Minibinder design against a Caulobacter response regulatory domain

A phenylalanine on a helix, beside a proline-rich loop and flanked by charged side chains, marks this site on a response regulatory domain-containing protein from Caulobacter. All structures and changes in binding described here are predictions, not measurements.

Target sequence: MPERTSPETPDLSGRRVLVVEDDFYLAGDTSRALREAGAEVVGPVPRPGPALEVLAREDLDAAVVDINLGEGPSFALADALKRAGVPFLFVTGYDEALIPQRLSNVAMILKPADKAAILEGVADLWRVPAIK

Starting binder, 80 residues: PSREELERVLEEFRKYMEEKGIEISEERLRRIAELLIRAAEKLGIFRNAFIYGYSVLWYIKRNDEENLERYLDFVRREAQ

A model of the two together, with the target as the first chain:
């Protein structure tokens, strides 16, 4: 089975990516990284409530979701994204052990997330799973 | 922002406010909309004015003035 070829910088052109993050420096950095790779950033939005409104009204290709949005884990949003068929990844601190088993296969990026980790993680959401 | 663009955003925000039971003065709504449009226009993504609006109005509904102001500061930086 061939090894996946990693591009130097993923091209995210034509993709609409929701960013859900209440740390506004990280939200800004994440948004800029995605835009520089060609994505249209939807948001950022800081809370699950506004994110759910966006999900109901916008066509999204992916989402980058902070697990902890100020009032505890945002698993209701993750469940809604899953039901809507929008691929997503978590940005998380150290305690990913709190993630429900139903979401255990969701890709995770450890904070502080650098530009390369964000871009590759998002690009991986659209790749066909490797043939085993 | 053009008058047409501003009125489109205001109309959507008024509909959303009515749906969610949110009340603010027309003057405050216009100032917010102008800021959000300016930020979205700098990004070249006019639609993002509506997206910012969902967050702003959500904080207003919850009477969360501290986080509202933090979010507005973020949007102001985006508008520059």

Replacements are always in the binder. Each candidate is made from and compared with the incumbent, the best design so far, and its replacements carry forward only if it takes that place.

Candidate 1. W58F/Y59F changes neighbors in the binder's third helix: Trp58 lies against target Arg47, Gly49 and Pro50, and Tyr59 against target Pro46 and Arg47. The modelled interface improves, making this the incumbent. The phenylalanines keep all but the Gly49 contact, so smaller, nonpolar rings seem sufficient here.

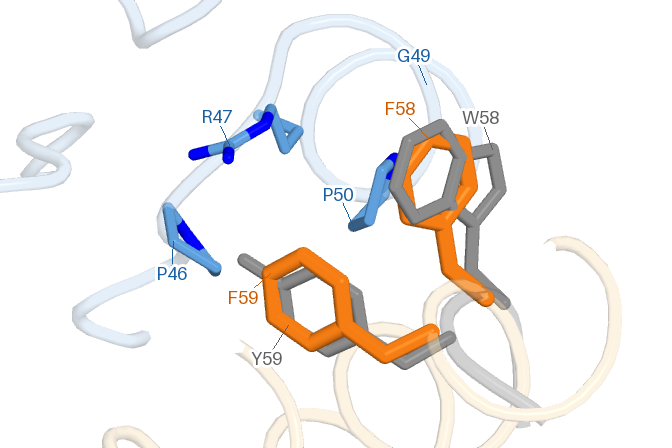
W58F/Y59F beside target Pro46, Arg47, Gly49 and Pro50, with old side chains gray, new ones orange and target residues blue. Each close-up shows one of several predicted models, with close polar atoms joined by dashes; a bond that most other predictions lack is treated as absent in the text.

Candidate 2. L43S/R62E replaces a leucine resting on target Arg35 and an arginine paired with target Glu71. The change is predicted to be tolerated, without gain. The serine only grazes Arg35 and the glutamate finds no steady partner, while binder Asn48 gains a hydrogen bond to the target's Val41 backbone. Neither old contact appears essential.

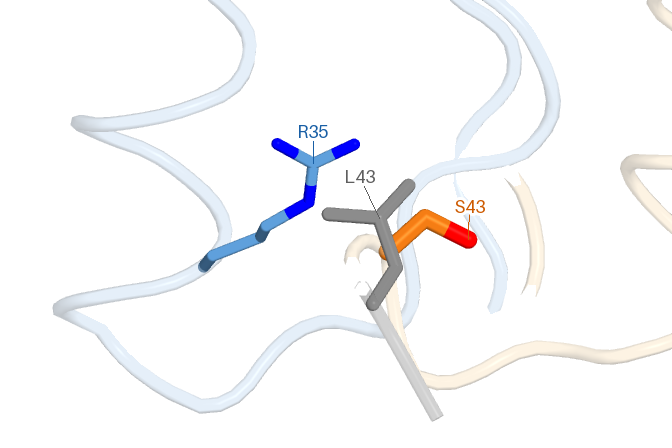
L43S beside target Arg35.

Candidate 3. R70K/E78D alters the fourth helix, where the arginine touches target Phe24 and hydrogen-bonds to the Asp22 backbone, and the glutamate pairs with target Arg35. Computed binding is about level. Lysine still meets Phe24 and aspartate keeps the salt bridge, which may explain the tolerance.

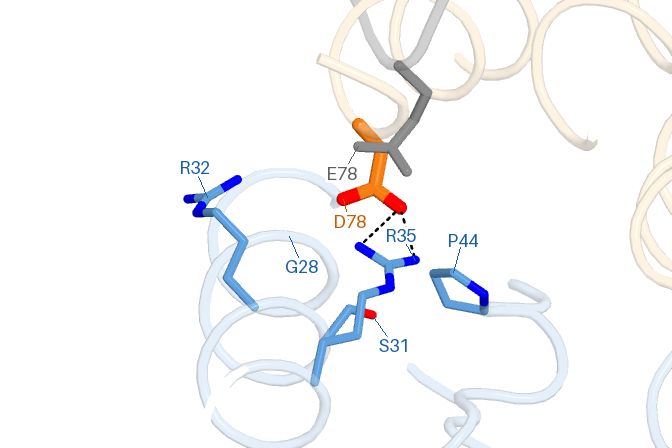
E78D with target Ser31, Arg32 and Arg35.

Candidate 4. L43Y/R47M replaces the leucine on target Arg35 and binder Arg47, which pairs with target Glu58 near the like-charged Arg16. Predicted binding is weaker. Tyrosine maintains the Arg35 contact, but methionine hardly reaches Glu58, pointing to the lost salt bridge as the cost.

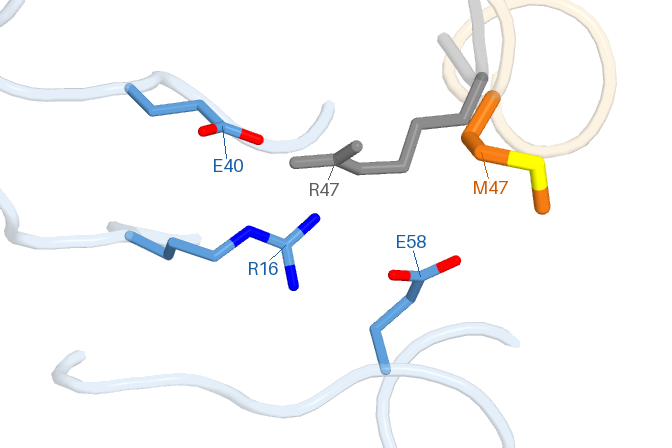
R47M with target Arg16, Glu40 and Glu58.

Candidate 5. N67Q/Y71I changes an asparagine that skims target Phe24 and Arg47, and a tyrosine that contacts target Phe24 and Pro46 and hydrogen-bonds to the Pro44 backbone. The calculation disfavors it. Glutamine stays peripheral, while isoleucine retains only Phe24, probably because it lacks the tyrosine's reach and hydroxyl.

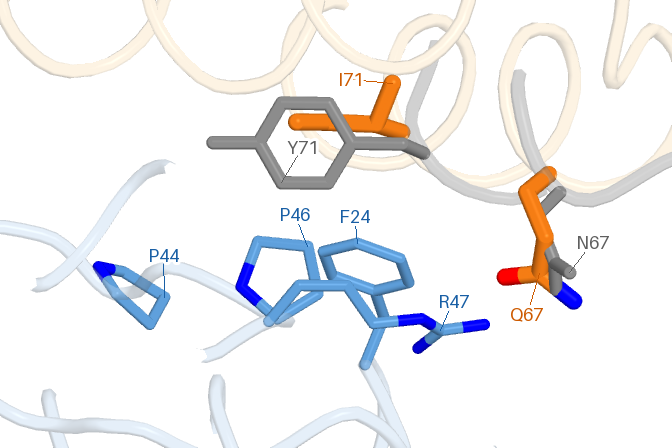
N67Q/Y71I with target Phe24, Pro44, Pro46 and Arg47.

Candidate 6. I51V/F58Y involves an isoleucine set against target Val42, Val54 and Glu58, and the phenylalanine on target Arg47 and Pro50. Computed binding goes up, and this becomes the incumbent. Those contacts persist, and the tyrosine adds a hydrogen bond to target Glu71. Binder Asn48 and Phe74 also gain contacts with target Val41 and Gly28, respectively. Either the hydroxyl or a better fit around valine could be responsible.

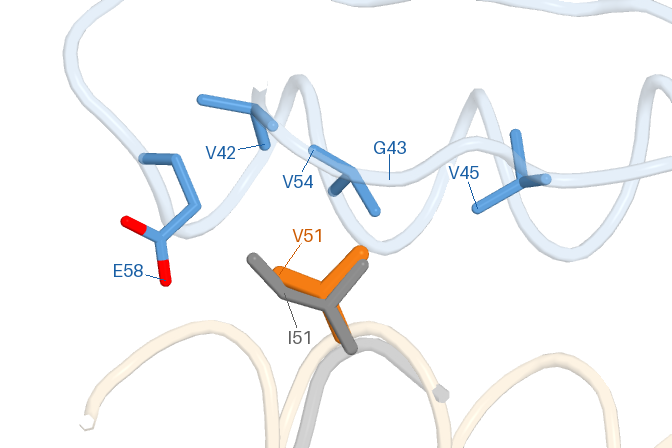
I51V among target Val42, Val54 and Glu58.

Candidate 7. Y16H/S55L replaces a first-helix tyrosine on target Glu53 and a third-helix serine against target Pro46 and Pro50. It is predicted to be severely damaging, and no reliable binding arrangement emerges. Leucine may be too large for the space by the prolines, though the histidine could contribute.

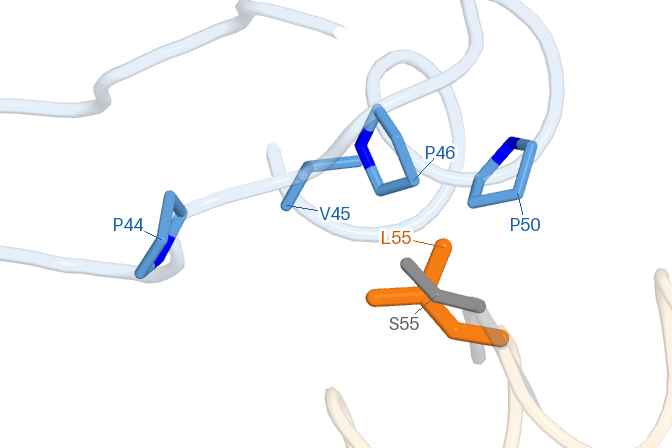
S55L with target Pro44, Val45, Pro46 and Pro50.

Candidate 8. R47N/Y58D changes the arginine paired with target Glu58 and the tyrosine touching target Arg47, Pro50 and Glu71. The modelled interface deteriorates. Aspartate forms a salt bridge with target Arg47, but asparagine scarcely meets Glu58, and binder Arg62 now sits near that same target arginine. The new ion pair apparently cannot offset the lost contacts and added repulsion.

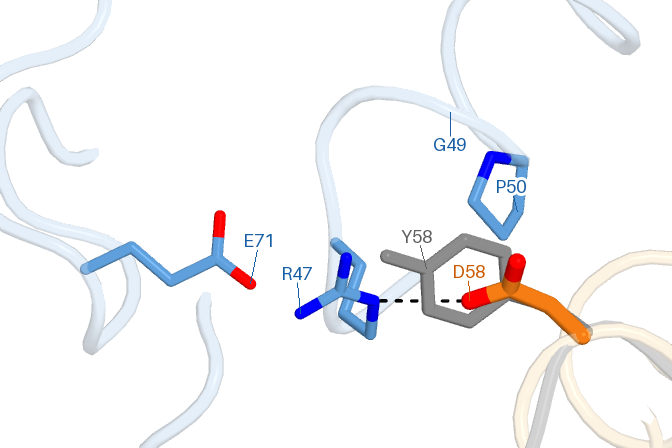
Y58D with target Arg47, Pro50 and Glu71.

Candidate 9. R47Y/Y54Q replaces the partner of target Glu58 and a tyrosine spanning target Pro50, Glu53, Val54 and Arg57. Computed binding goes down sharply. The new tyrosine touches target Val42 and Glu58 without a salt bridge, and glutamine keeps only Glu53, with a hydrogen bond. Losing both charge pairing and broad ring coverage is the likely cause.

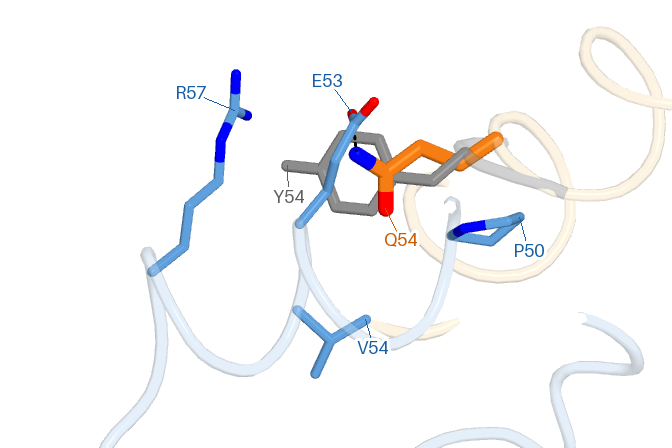
Y54Q with target Pro50, Glu53, Val54 and Arg57.

Candidate 10. L43S/V51E alters the leucine on target Arg35 and the valine against target Val42, Val54 and Glu58. Predicted binding is far weaker, with no dependable placement of the binder. Since L43S is tolerated in candidate 2, suspicion falls on the glutamate, which would bury a charge among valines and beside another acid.

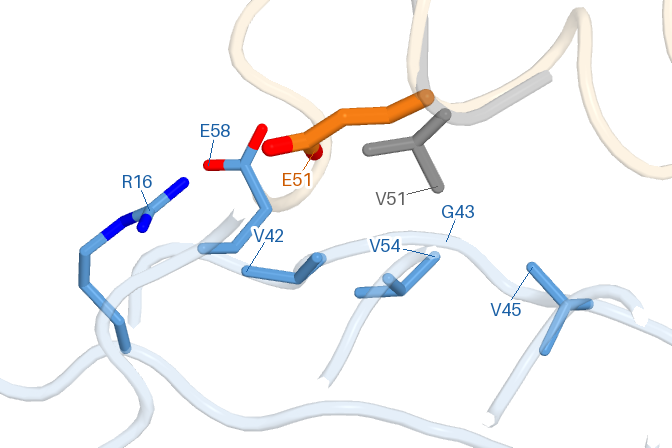
V51E laid onto the earlier design's pose, with target Val42, Val54 and Glu58.

Candidate 11. L43D/Y58H changes that same leucine and the tyrosine that lies on target Arg47 and Pro50 and hydrogen-bonds to Glu71. The calculation finds little difference, so the incumbent stays. Aspartate pairs with target Arg35, and histidine preserves the ring contacts without the hydrogen bond. That bond may matter little, or the new salt bridge may compensate.

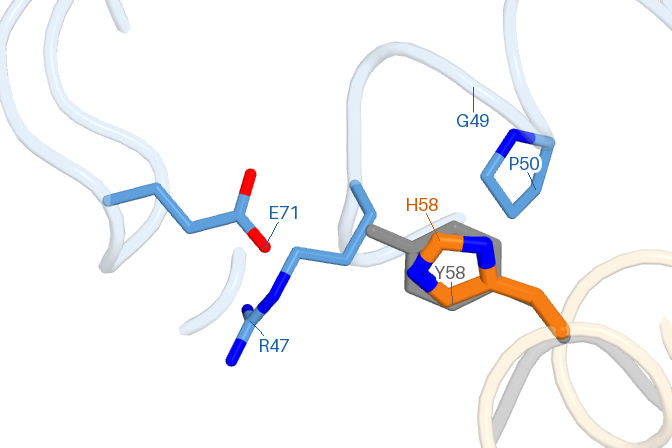
Y58H with target Arg47, Pro50 and Glu71.

Candidate 12. I45R/S55A replaces a loop isoleucine on target Glu40 and the serine by target Pro46 and Pro50. The pair is predicted to be advantageous and is carried forward. Arginine forms salt bridges with target Glu40 and Glu58, and alanine stays against Pro50. Binder Tyr52 and Phe74 gain contacts with target Gly43 and Ala27, respectively, although binder Arg62 loses its salt bridge. Charge matching and a small nonpolar side chain could each help.

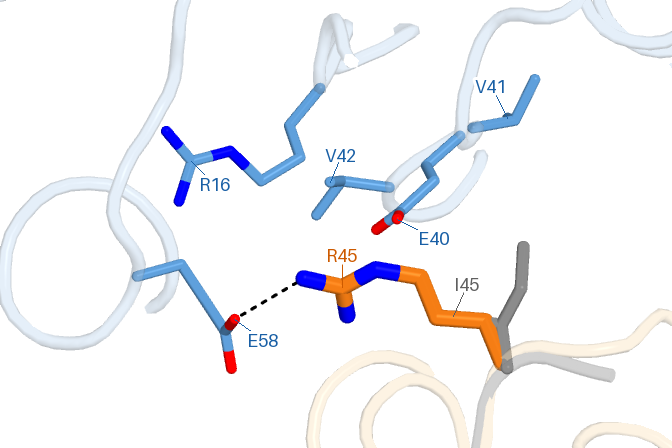
I45R with target Arg16, Glu40 and Glu58.

Candidate 13. R47H/Y52Q changes the arginine paired with target Glu58 and the tyrosine over target Gly43. Computed binding goes down. Glutamine still touches Gly43, whereas histidine has no lasting contact, again suggesting that the salt bridge matters.

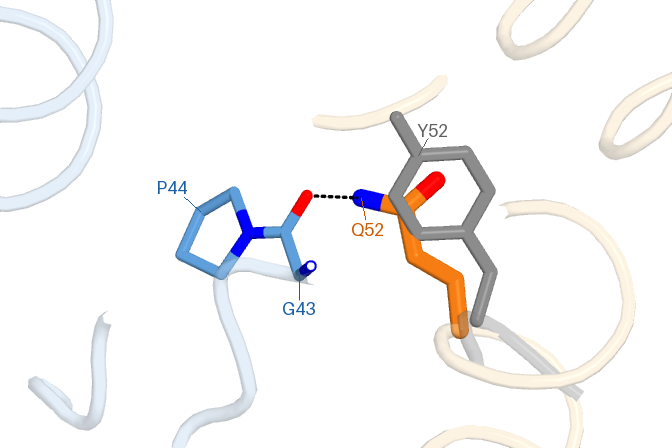
Y52Q with target Gly43 and Pro44.

Candidate 14. R47I/A55F replaces that arginine at target Glu58 along with the alanine on target Pro50. The calculation strongly disfavors it and cannot place the binder with confidence. Beyond the missing charge, phenylalanine probably crowds the proline surface, as leucine may in candidate 7.

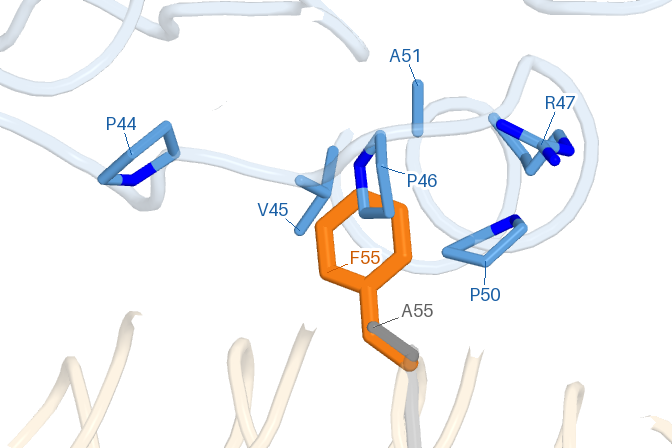
A55F laid onto the earlier design's pose, with target Pro46, Arg47 and Pro50.

Candidate 15. R70F/F74Q alters the arginine on target Phe24 and a phenylalanine covering target Phe24, Ala27, Gly28 and Pro44. The modelled interface deteriorates greatly. The binder sits differently, with its new phenylalanine on target Glu53, Val54 and Arg57 and its glutamine hydrogen-bonded to Glu53. The original packing around Phe24 may be what holds the fourth helix in place.

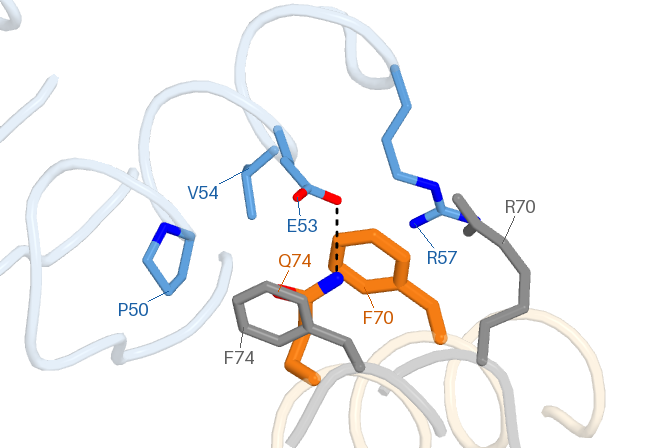
R70F/F74Q with the old binder laid onto the new pose, near target Glu53, Val54 and Arg57.

Candidate 16. R70W/E78I replaces the arginine on target Phe24 and the glutamate now paired with target Arg32 and Arg35. Predicted binding is much weaker. Tryptophan lies on target Asp22 and Pro46, isoleucine has no steady partner, and binder Tyr54 loses target Pro50 and Glu53. Added bulk, lost salt bridges or both seem to unseat the binder.

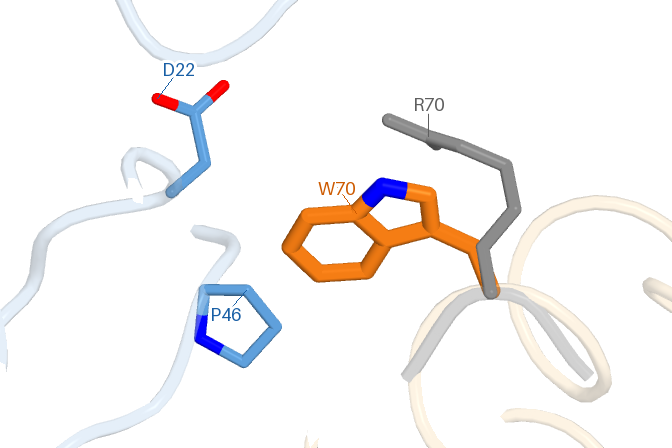
R70W with the old binder laid onto the new pose, near target Asp22 and Pro46.

Candidate 17. Y58M/Y71Q changes the tyrosine on target Arg47 and Pro50 and the one engaging target Phe24, Pro44 and Pro46. This is predicted to be highly damaging, leaving no trustworthy model of the complex. Flexible chains presumably substitute poorly for rings along the proline-rich loop, though the two effects cannot be separated.

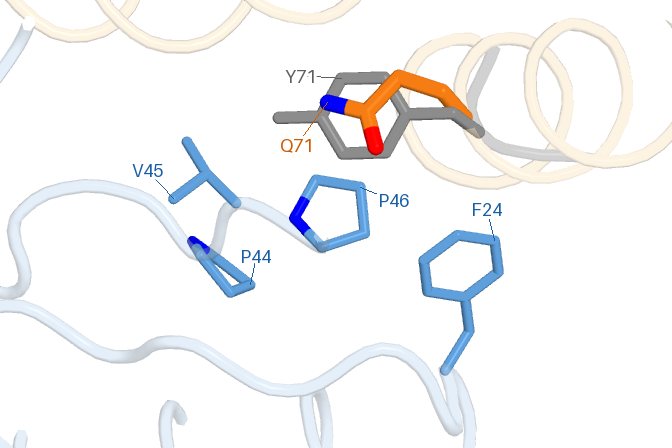
Y71Q laid onto the earlier design's pose, with target Phe24, Pro44 and Pro46.

Candidate 18. R47Q/R70Y replaces the arginines at target Glu58 and Phe24, respectively. Computed binding goes down steeply. Glutamine only brushes Glu58, while tyrosine keeps the Phe24 contact. The lost salt bridge probably contributes, but the contacts do not explain so large a drop.

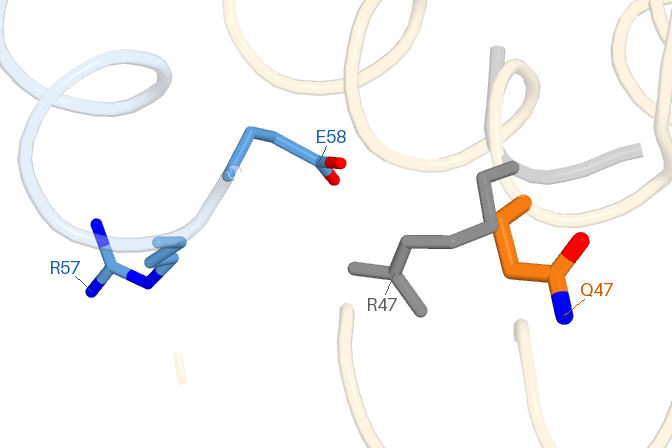
R47Q with target Arg57 and Glu58.

Candidate 19. R45N/R70K changes the loop arginine bridging target Glu40 and Glu58 and the arginine on target Phe24. Predicted binding is essentially unchanged, and the incumbent stands. Asparagine hydrogen-bonds to target Glu40 and the Val41 backbone, and lysine stays on Phe24. Neutral hydrogen bonds can apparently stand in for the loop's salt bridges.

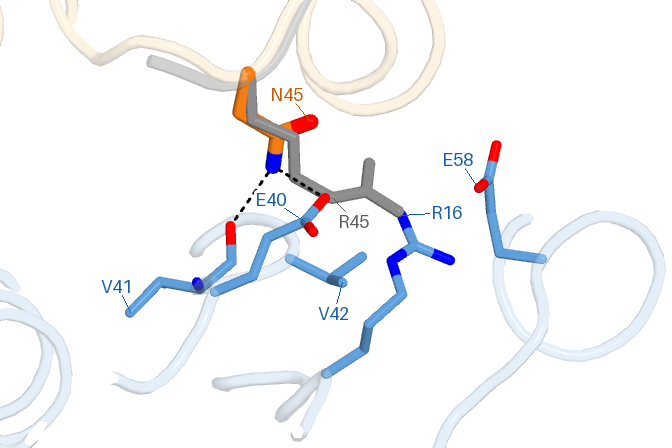
R45N with target Glu40, Val41 and Glu58.

The best design overall is candidate 12, which differs from the start by I45R/I51V/S55A/W58Y/Y59F. Its predicted binding is far stronger than the starting binder's, and its interface is modelled with confidence.

Final sequence: PSREELERVLEEFRKYMEEKGIEISEERLRRIAELLIRAAEKLGRFRNAFVYGYAVLYFIKRNDEENLERYLDFVRREAQ

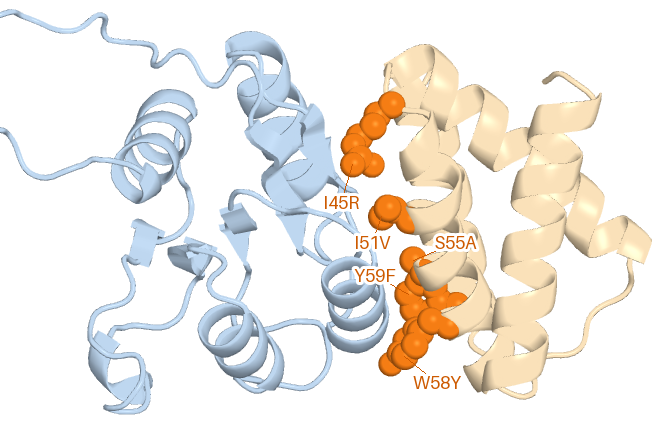
The final complex, with the target pale blue, the binder pale orange and side chains that differ from the start as orange spheres.

The predictions favor a binder that covers the target's phenylalanine and prolines with rings. On the fourth helix, binder Tyr71 and Phe74 meet target Phe24, with the tyrosine also hydrogen-bonded to the loop backbone. On the third, binder Tyr54 spans target Pro50, Glu53 and Arg57, while modest rings suit positions 58 and 59. Between these, the favored side chains are small: valine at binder position 51 and alanine at 55.

Around that core, the calculation prefers binder Arg47 opposite target Glu58, an acid at position 78 facing target Arg35, and a hydrogen-bond donor such as arginine or asparagine at 45. Binder position 70 accepts arginine or lysine, and 43 and 62 appear permissive. Because replacements come in pairs, these assignments are inferences. On that basis, the predictions argue against removing binder Arg47, placing an acid at 51 or 58, adding bulk at 55, putting an aromatic at 70, or giving up the rings at 54, 71 and 74.